Q: What chemical problem does this site pose for a binder?

A: The target is a replication-associated ORF2/G2P domain protein from Eubacteriales. The site mixes charged side chains, many of them arginines, with exposed backbone and small nonpolar patches, so a binder must reconcile charge, hydrogen bonding and shape. All structures and binding changes here are computed, and none is confirmed by measurement.

Q: Here is the target: MLYQKQECNGPLYQMCLYSMGTMPGMSPRQRAGRRRTTDAAKQEINRRQRKWRLMQLICANFRSGHDLFVCLTYAPDANRARALEKFHAKMKAAYKKLGLTYKYIAVTEEHDMDGEPVRLHHHLIISGAADMRLAETVRACWPYGHADVRTLREGADFFEDTALYLLKEDKHKARGARRYSTSRNLTPPADPVRLRLPEEAEPETPPGVKIVENVRNANEFGRYEIMVGRIYDHKAFDAWWQIQRRRAAPDPWERLRRRRQRKV

And here is the starting nanobody, our initial lead: DVQLQESGGGLVQAGGSLRLSCAASGSISSFDAMGWWRQAPGKEREFVARIFSDGEKELADSVKGRFTISIDSAENTLALQMNRLKPEDTAVYYCFAALGRFYWGQGTQVTVSS

The predicted pose of the binder on its target:
Amino acid sequence: MLYQKQECNGPLYQMCLYSMGTMPGMSPRQRAGRRRTTDAAKQEINRRQRKWRLMQLICANFRSGHDLFVCLTYAPDANRARALEKFHAKMKAAYKKLGLTYKYIAVTEEHDMDGEPVRLHHHLIISGAADMRLAETVRACWPYGHADVRTLREGADFFEDTALYLLKEDKHKARGARRYSTSRNLTPPADPVRLRLPEEAEPETPPGVKIVENVRNANEFGRYEIMVGRIYDHKAFDAWWQIQRRRAAPDPWERLRRRRQRKV
Amino acid sequence: DVQLQESGGGLVQAGGSLRLSCAASGSISSFDAMGWWRQAPGKEREFVARIFSDGEKELADSVKGRFTISIDSAENTLALQMNRLKPEDTAVYYCFAALGRFYWGQGTQVTVSS
């Protein structure tokens, strides 16, 4: 029996297919060659999962050429107490006056990509509308130093570089500490479509999707496949996606069978 | 730096048409998005139309069905075709582009007389 998980968030399509006895996201080579401590292996898996969750969240809420990437820095003598909280409040009020909805993902950073200490600063992904007023708005809401306002860029891989950049403090955070903050109005990543398929099933490439990565493996533990793709034709894809969602609908008779089994 | 230059503005009677063009100093194919904003006298600037690098287009509700946005890759220009113009379309029209930063043209005046 194969288990299939499919996810769609903005332009990002993801599929994982696996047999019982295979671990999603772990290649046979990784499994066979692992002789390291369990703690290090767990930390790496968790770091990759946090990256993917952040990429999905960005893809679900933000878009290249529409939204903003902002860096906030402090002047040497600035009062830092609650500065970011005050910034968010001012931004929300300013966006309301402009008829815009304020959405954000924010990270506070004290280290560079190499782990060396740097001055405290914040990086944000902020909702925009390619609105010419927004650079001035951001600056007016940040009196504590400099504000650098750029357009958000996806790059080749669904904001992967942006997600890695925003998570660079991850290795300096205590276990369970928050890695980033978000506004409460973000669309959460979509619920997966889950199917059970025959062992011989061969999943097809969805219509309107260009494959970015496809990994297929089979071994004595079973079979797995990972597919990542970019949706380039949403009309074709969305029609197909609705069919997938209906296939995953619960068996309408399952509740009746369970109720009959419970009668004593 | 990206430089943008608008052209094609002018005076037109209500119900008429105009075509705005925006020339870019860089390759238009490299931009994440391009589009148009406008500002009428005494009013806030407002979004008009945008085209993304994947060809998807967005138009403001006030101009849907009357305005068309397009890219001419051979001429390296962005165009805005404006049909069935109304006095409320009177504004300075600004071309914009997104490539790591927002870039703006100087604007071109469109005046629609009653």

With each chain numbered sequentially, how does the binder substitution D32H affect complex formation?

A: It is predicted to be strongly disfavoured. In CDR1, Asp32 rests against target Ser64 and forms a salt bridge with Arg153. Histidine gives no reliable docking arrangement, plausibly because the negative charge is gone.

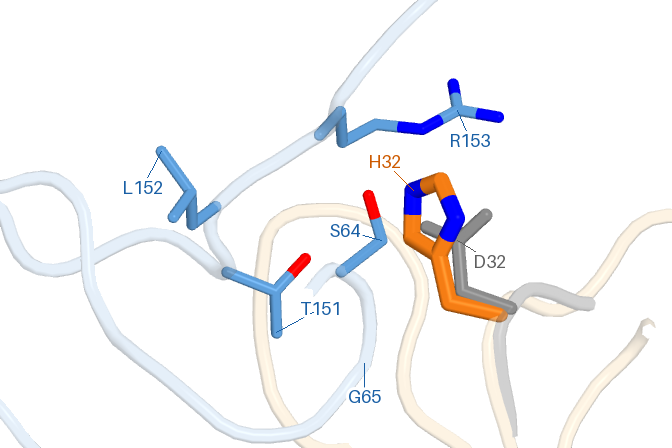
D32H near target Ser64 and Arg153, with the old side chain gray, the new one orange and target residues blue. These views use one predicted model apiece and draw its polar contacts as dashes; the discussion ignores those that don't recur across predictions.

Q: Any binding benefit from A33N?

A: None; it is a large predicted liability. Ala33, also in CDR1, sits against target Gly65. With asparagine the binder finds no convincing placement, which suggests little room so close to the target backbone.

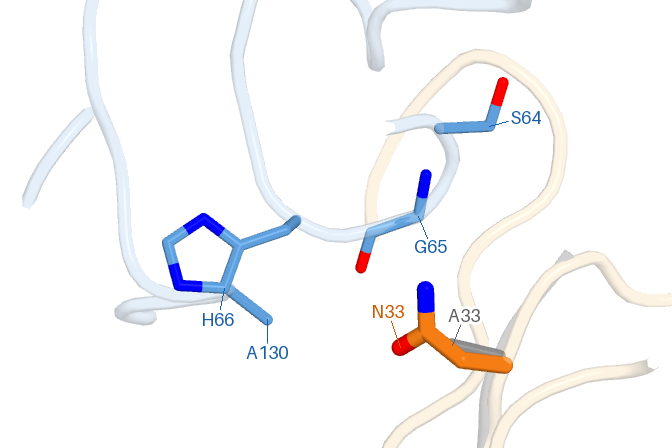
A33N with target Ser64, Gly65 and His66.

Q: Does the F102Y variant bind more tightly or more loosely than the current lead?

A: Far more loosely, by prediction. Phe102 in CDR3 nestles against target Leu68, Ala130 and Thr151. Tyrosine adds only a hydroxyl, yet the modelled complex becomes uncertain. This largely nonpolar patch may not accommodate a polar tip.

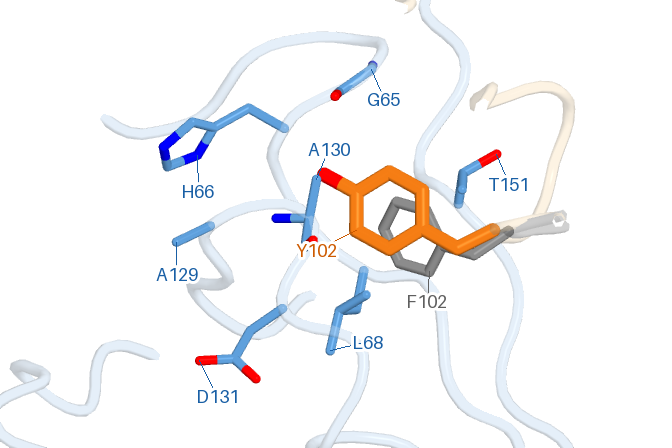
F102Y among target Leu68, Ala130 and Thr151.

Q: What does D32N do to complex formation?

A: It is predicted to hinder it severely. Asparagine keeps roughly the shape of aspartate but cannot form a salt bridge with target Arg153, and no dependable complex emerges. Together with histidine, this points to the charge as what matters.

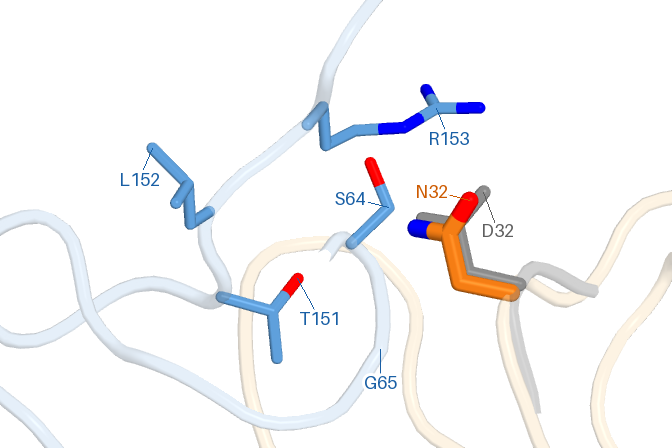
D32N beside target Ser64 and Arg153.

Q: Is anything gained from G100R?

A: No, the predicted loss is large. Gly100 in CDR3 hydrogen-bonds through its backbone to target Thr151. Arginine leaves the binder without a clear position, perhaps because it brings positive charge near target Arg150 and Arg153.

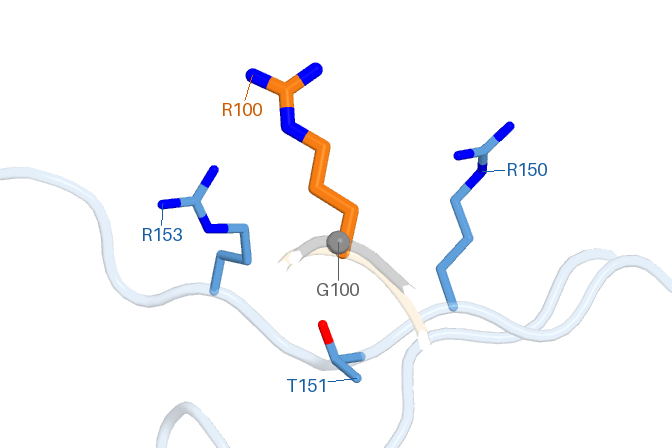
G100R near target Arg150, Thr151 and Arg153.

Q: Is binding tighter or looser with F52I?

A: Much looser, as modelled. Phe52 in CDR2 lies against target Arg63 and His66, both good partners for an aromatic face. Branched isoleucine probably cannot replace that flat surface, and its docking is unresolved.

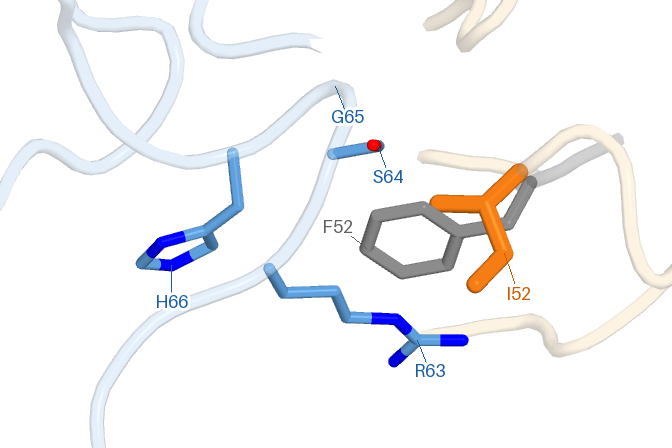
F52I beside target Arg63 and His66.

Q: How do R50S and F102Q together affect complex formation?

A: It is predicted to be heavily disfavoured. Arg50 in CDR2 only grazes target Gly65, His66, Ala129 and Ala130, while glutamine replaces the ring that packs against Leu68. No credible arrangement results, and this step cannot apportion the blame.

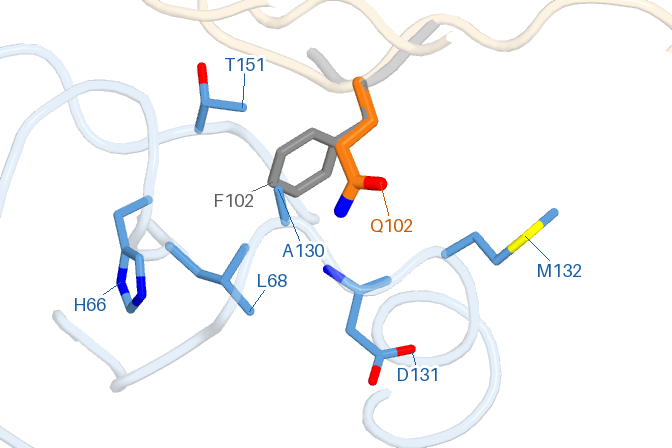
F102Q with target Leu68, Ala130 and Thr151.

Q: Any benefit from pairing E56D with G100K?

A: None; the pair is a serious predicted liability. Glu56 in CDR2 forms a salt bridge with target Arg63, which the shorter aspartate may struggle to reach. Lysine again puts positive charge at binder position 100. Either could account for the uncertain docking.

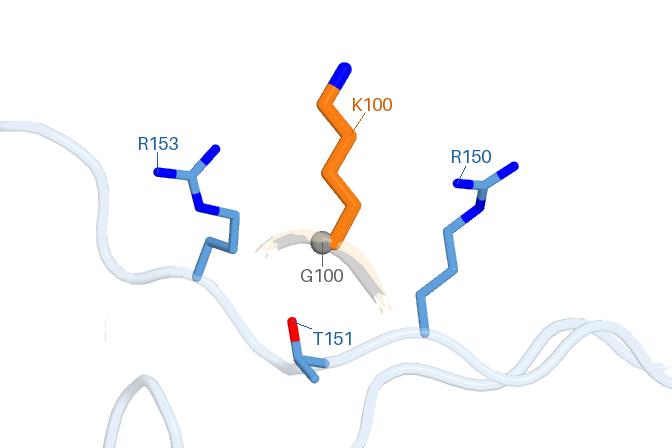
G100K near target Arg150, Thr151 and Arg153.

Q: Does G100D tighten or loosen binding?

A: It is predicted to tighten it greatly, and this variant becomes the current lead. Asp100 keeps glycine's backbone hydrogen bonds to target Thr151. Elsewhere, binder Leu99 gains a backbone hydrogen bond to Thr151, Arg101 packs against target Arg150, and framework Tyr94 meets target Met132, while binder Ala98 loses touch with Thr151.

Asp100 shows no salt bridge of its own. Still, a negative charge may suit the nearby target arginines, which would fit the poor results with arginine and lysine.

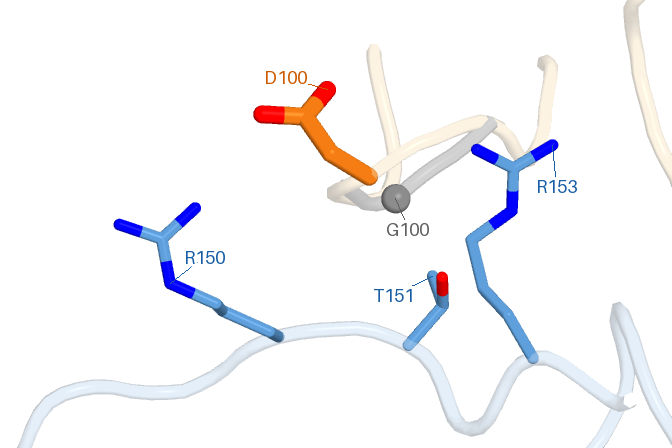
G100D near target Arg150, Thr151 and Arg153.

Q: On that lead, what is the effect of F102I on complex formation?

A: It is predicted to be sharply disfavoured. Phe102 now touches target Gly65 and His66 as well as Leu68, Ala130 and Thr151. Isoleucine yields no trustworthy complex, so hydrophobicity alone seems insufficient without the ring's shape.

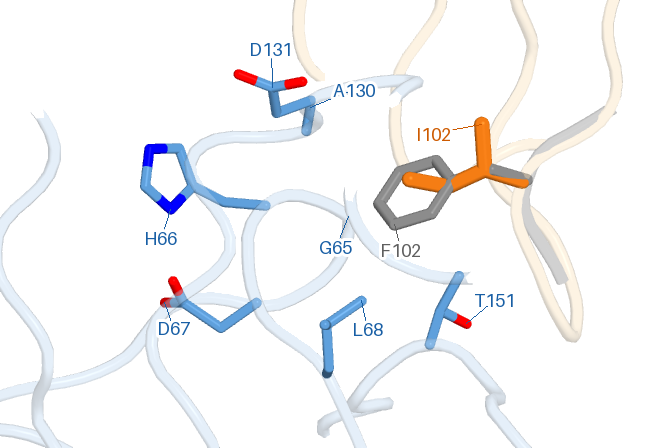
F102I among target Gly65, His66, Leu68, Ala130 and Thr151.

Q: Does R50G bring any binding benefit?

A: No, it carries a heavy predicted cost. In the current lead, Arg50 hydrogen-bonds to the backbone of target Ala129. Glycine removes that side chain and may loosen the binder's own strand, and the docking becomes doubtful.

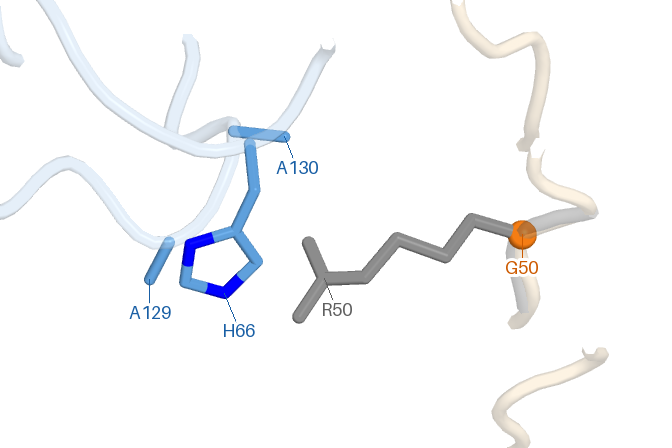
R50G near target His66, Ala129 and Ala130.

Q: Does the R101Y variant bind more tightly or more loosely?

A: More tightly, by prediction, so it takes over as the current lead. Arg101 in CDR3 forms a salt bridge with target Asp148 and a hydrogen bond to the Val149 backbone, but sits close to the like-charged Arg150. Tyrosine hydrogen-bonds to Asp148 and Arg150 and packs against all three. Removing repulsion and adding packing apparently outweigh the lost salt bridge.

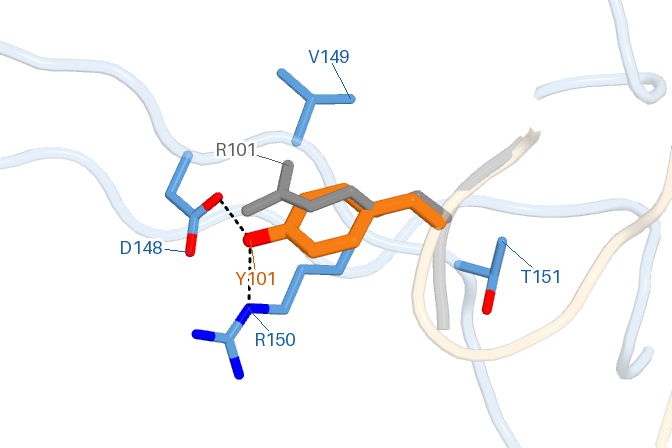
R101Y against target Asp148, Val149 and Arg150.

Q: What happens to complex formation with A33L?

A: It is predicted to be strongly disfavoured. Alanine's contact with target Gly65 disappears as the binder adopts a different pose, in which Leu33 merely brushes target Tyr18. As with asparagine, the side chain is probably too large for the original spot.

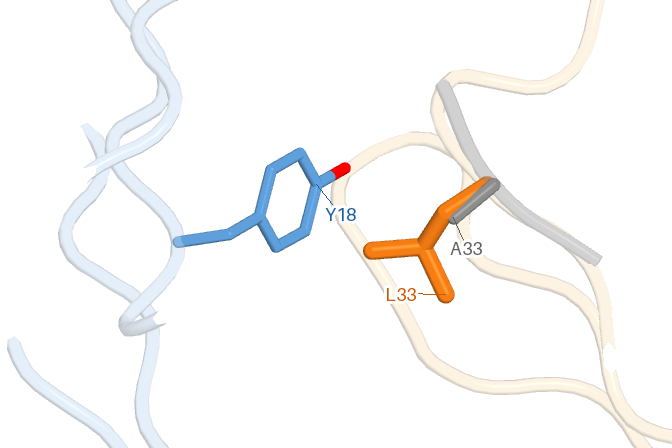
A33L with target Tyr18.

Q: Any benefit from A33S together with S53K?

A: Yes, a predicted benefit, and both carry forward into the current lead. Ser33 stays small, keeps alanine's packing against target Gly65 and adds a hydrogen bond to its backbone. Position 53 in CDR2 makes no lasting target contact as serine or lysine. The new bond is a plausible explanation, but neither substitution is tested alone.

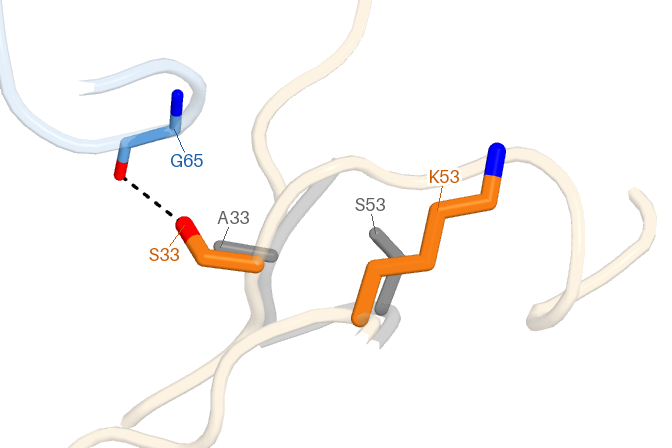
A33S and S53K with target Gly65.

Q: Is binding tighter or looser with L99Q?

A: Neither; it is predicted to bind about as well, so the lead keeps leucine. Both residues at this CDR3 position hydrogen-bond to target Thr151 through their backbone, which may be why the side chain matters little.

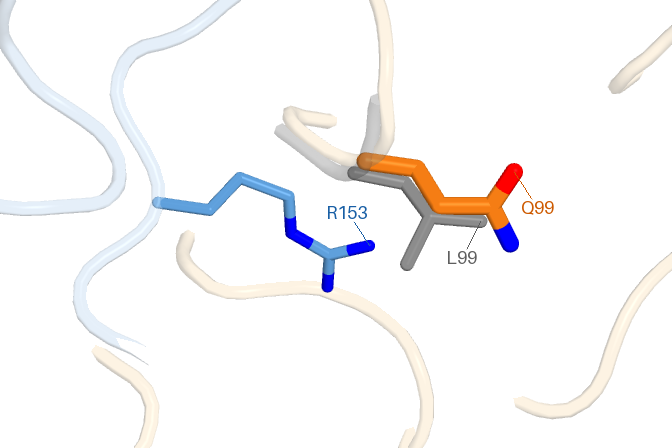
L99Q near target Arg153.

Q: Which design comes out best overall?

A: The one carrying A33S, S53K, G100D and R101Y. It is predicted to bind far better than the start, with a confidently modelled interface.

Its sequence is: DVQLQESGGGLVQAGGSLRLSCAASGSISSFDSMGWWRQAPGKEREFVARIFKDGEKELADSVKGRFTISIDSAENTLALQMNRLKPEDTAVYYCFAALDYFYWGQGTQVTVSS

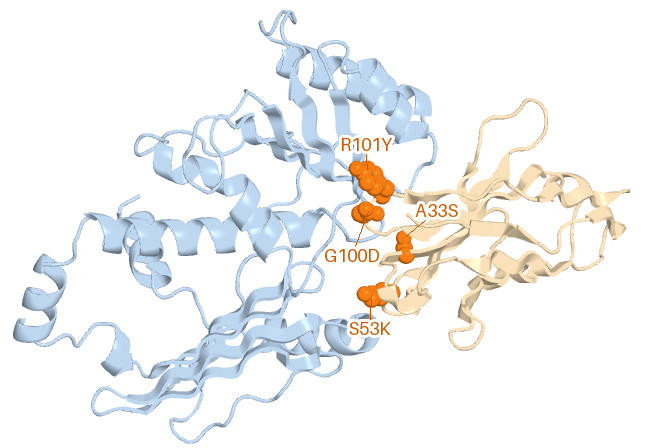
The whole final complex, with the target pale blue, the binder pale orange and side chains that differ from the start as orange spheres.

Q: So what does this target want from a binder?

A: The predictions favour acidic residues facing its arginines: binder Asp32 with Arg153, Asp54 and Glu56 with Arg63, and Glu44 with Arg133, though only Asp32 among these is tested alone. They also favour aspartate at binder position 100, where the CDR3 backbone pairs with target Thr151.

Aromatic rings carry much of the packing: binder Phe52 on target Arg63 and His66, Tyr101 along Asp148 to Arg150, and Phe102 against Leu68 and Ala130. Binder Trp37, Tyr94, Phe96 and Trp104, all untested, cover target Ala130 to Met132. Binder position 33 suits a small residue such as serine, Arg50 is worth keeping for its bond to the target backbone, and position 99 tolerates leucine or glutamine.

On the binder, the predictions argue against losing the charge at 32, adding bulk at 33, placing positive charge at 100 or 101, and exchanging either phenylalanine, even for tyrosine in the case of Phe102.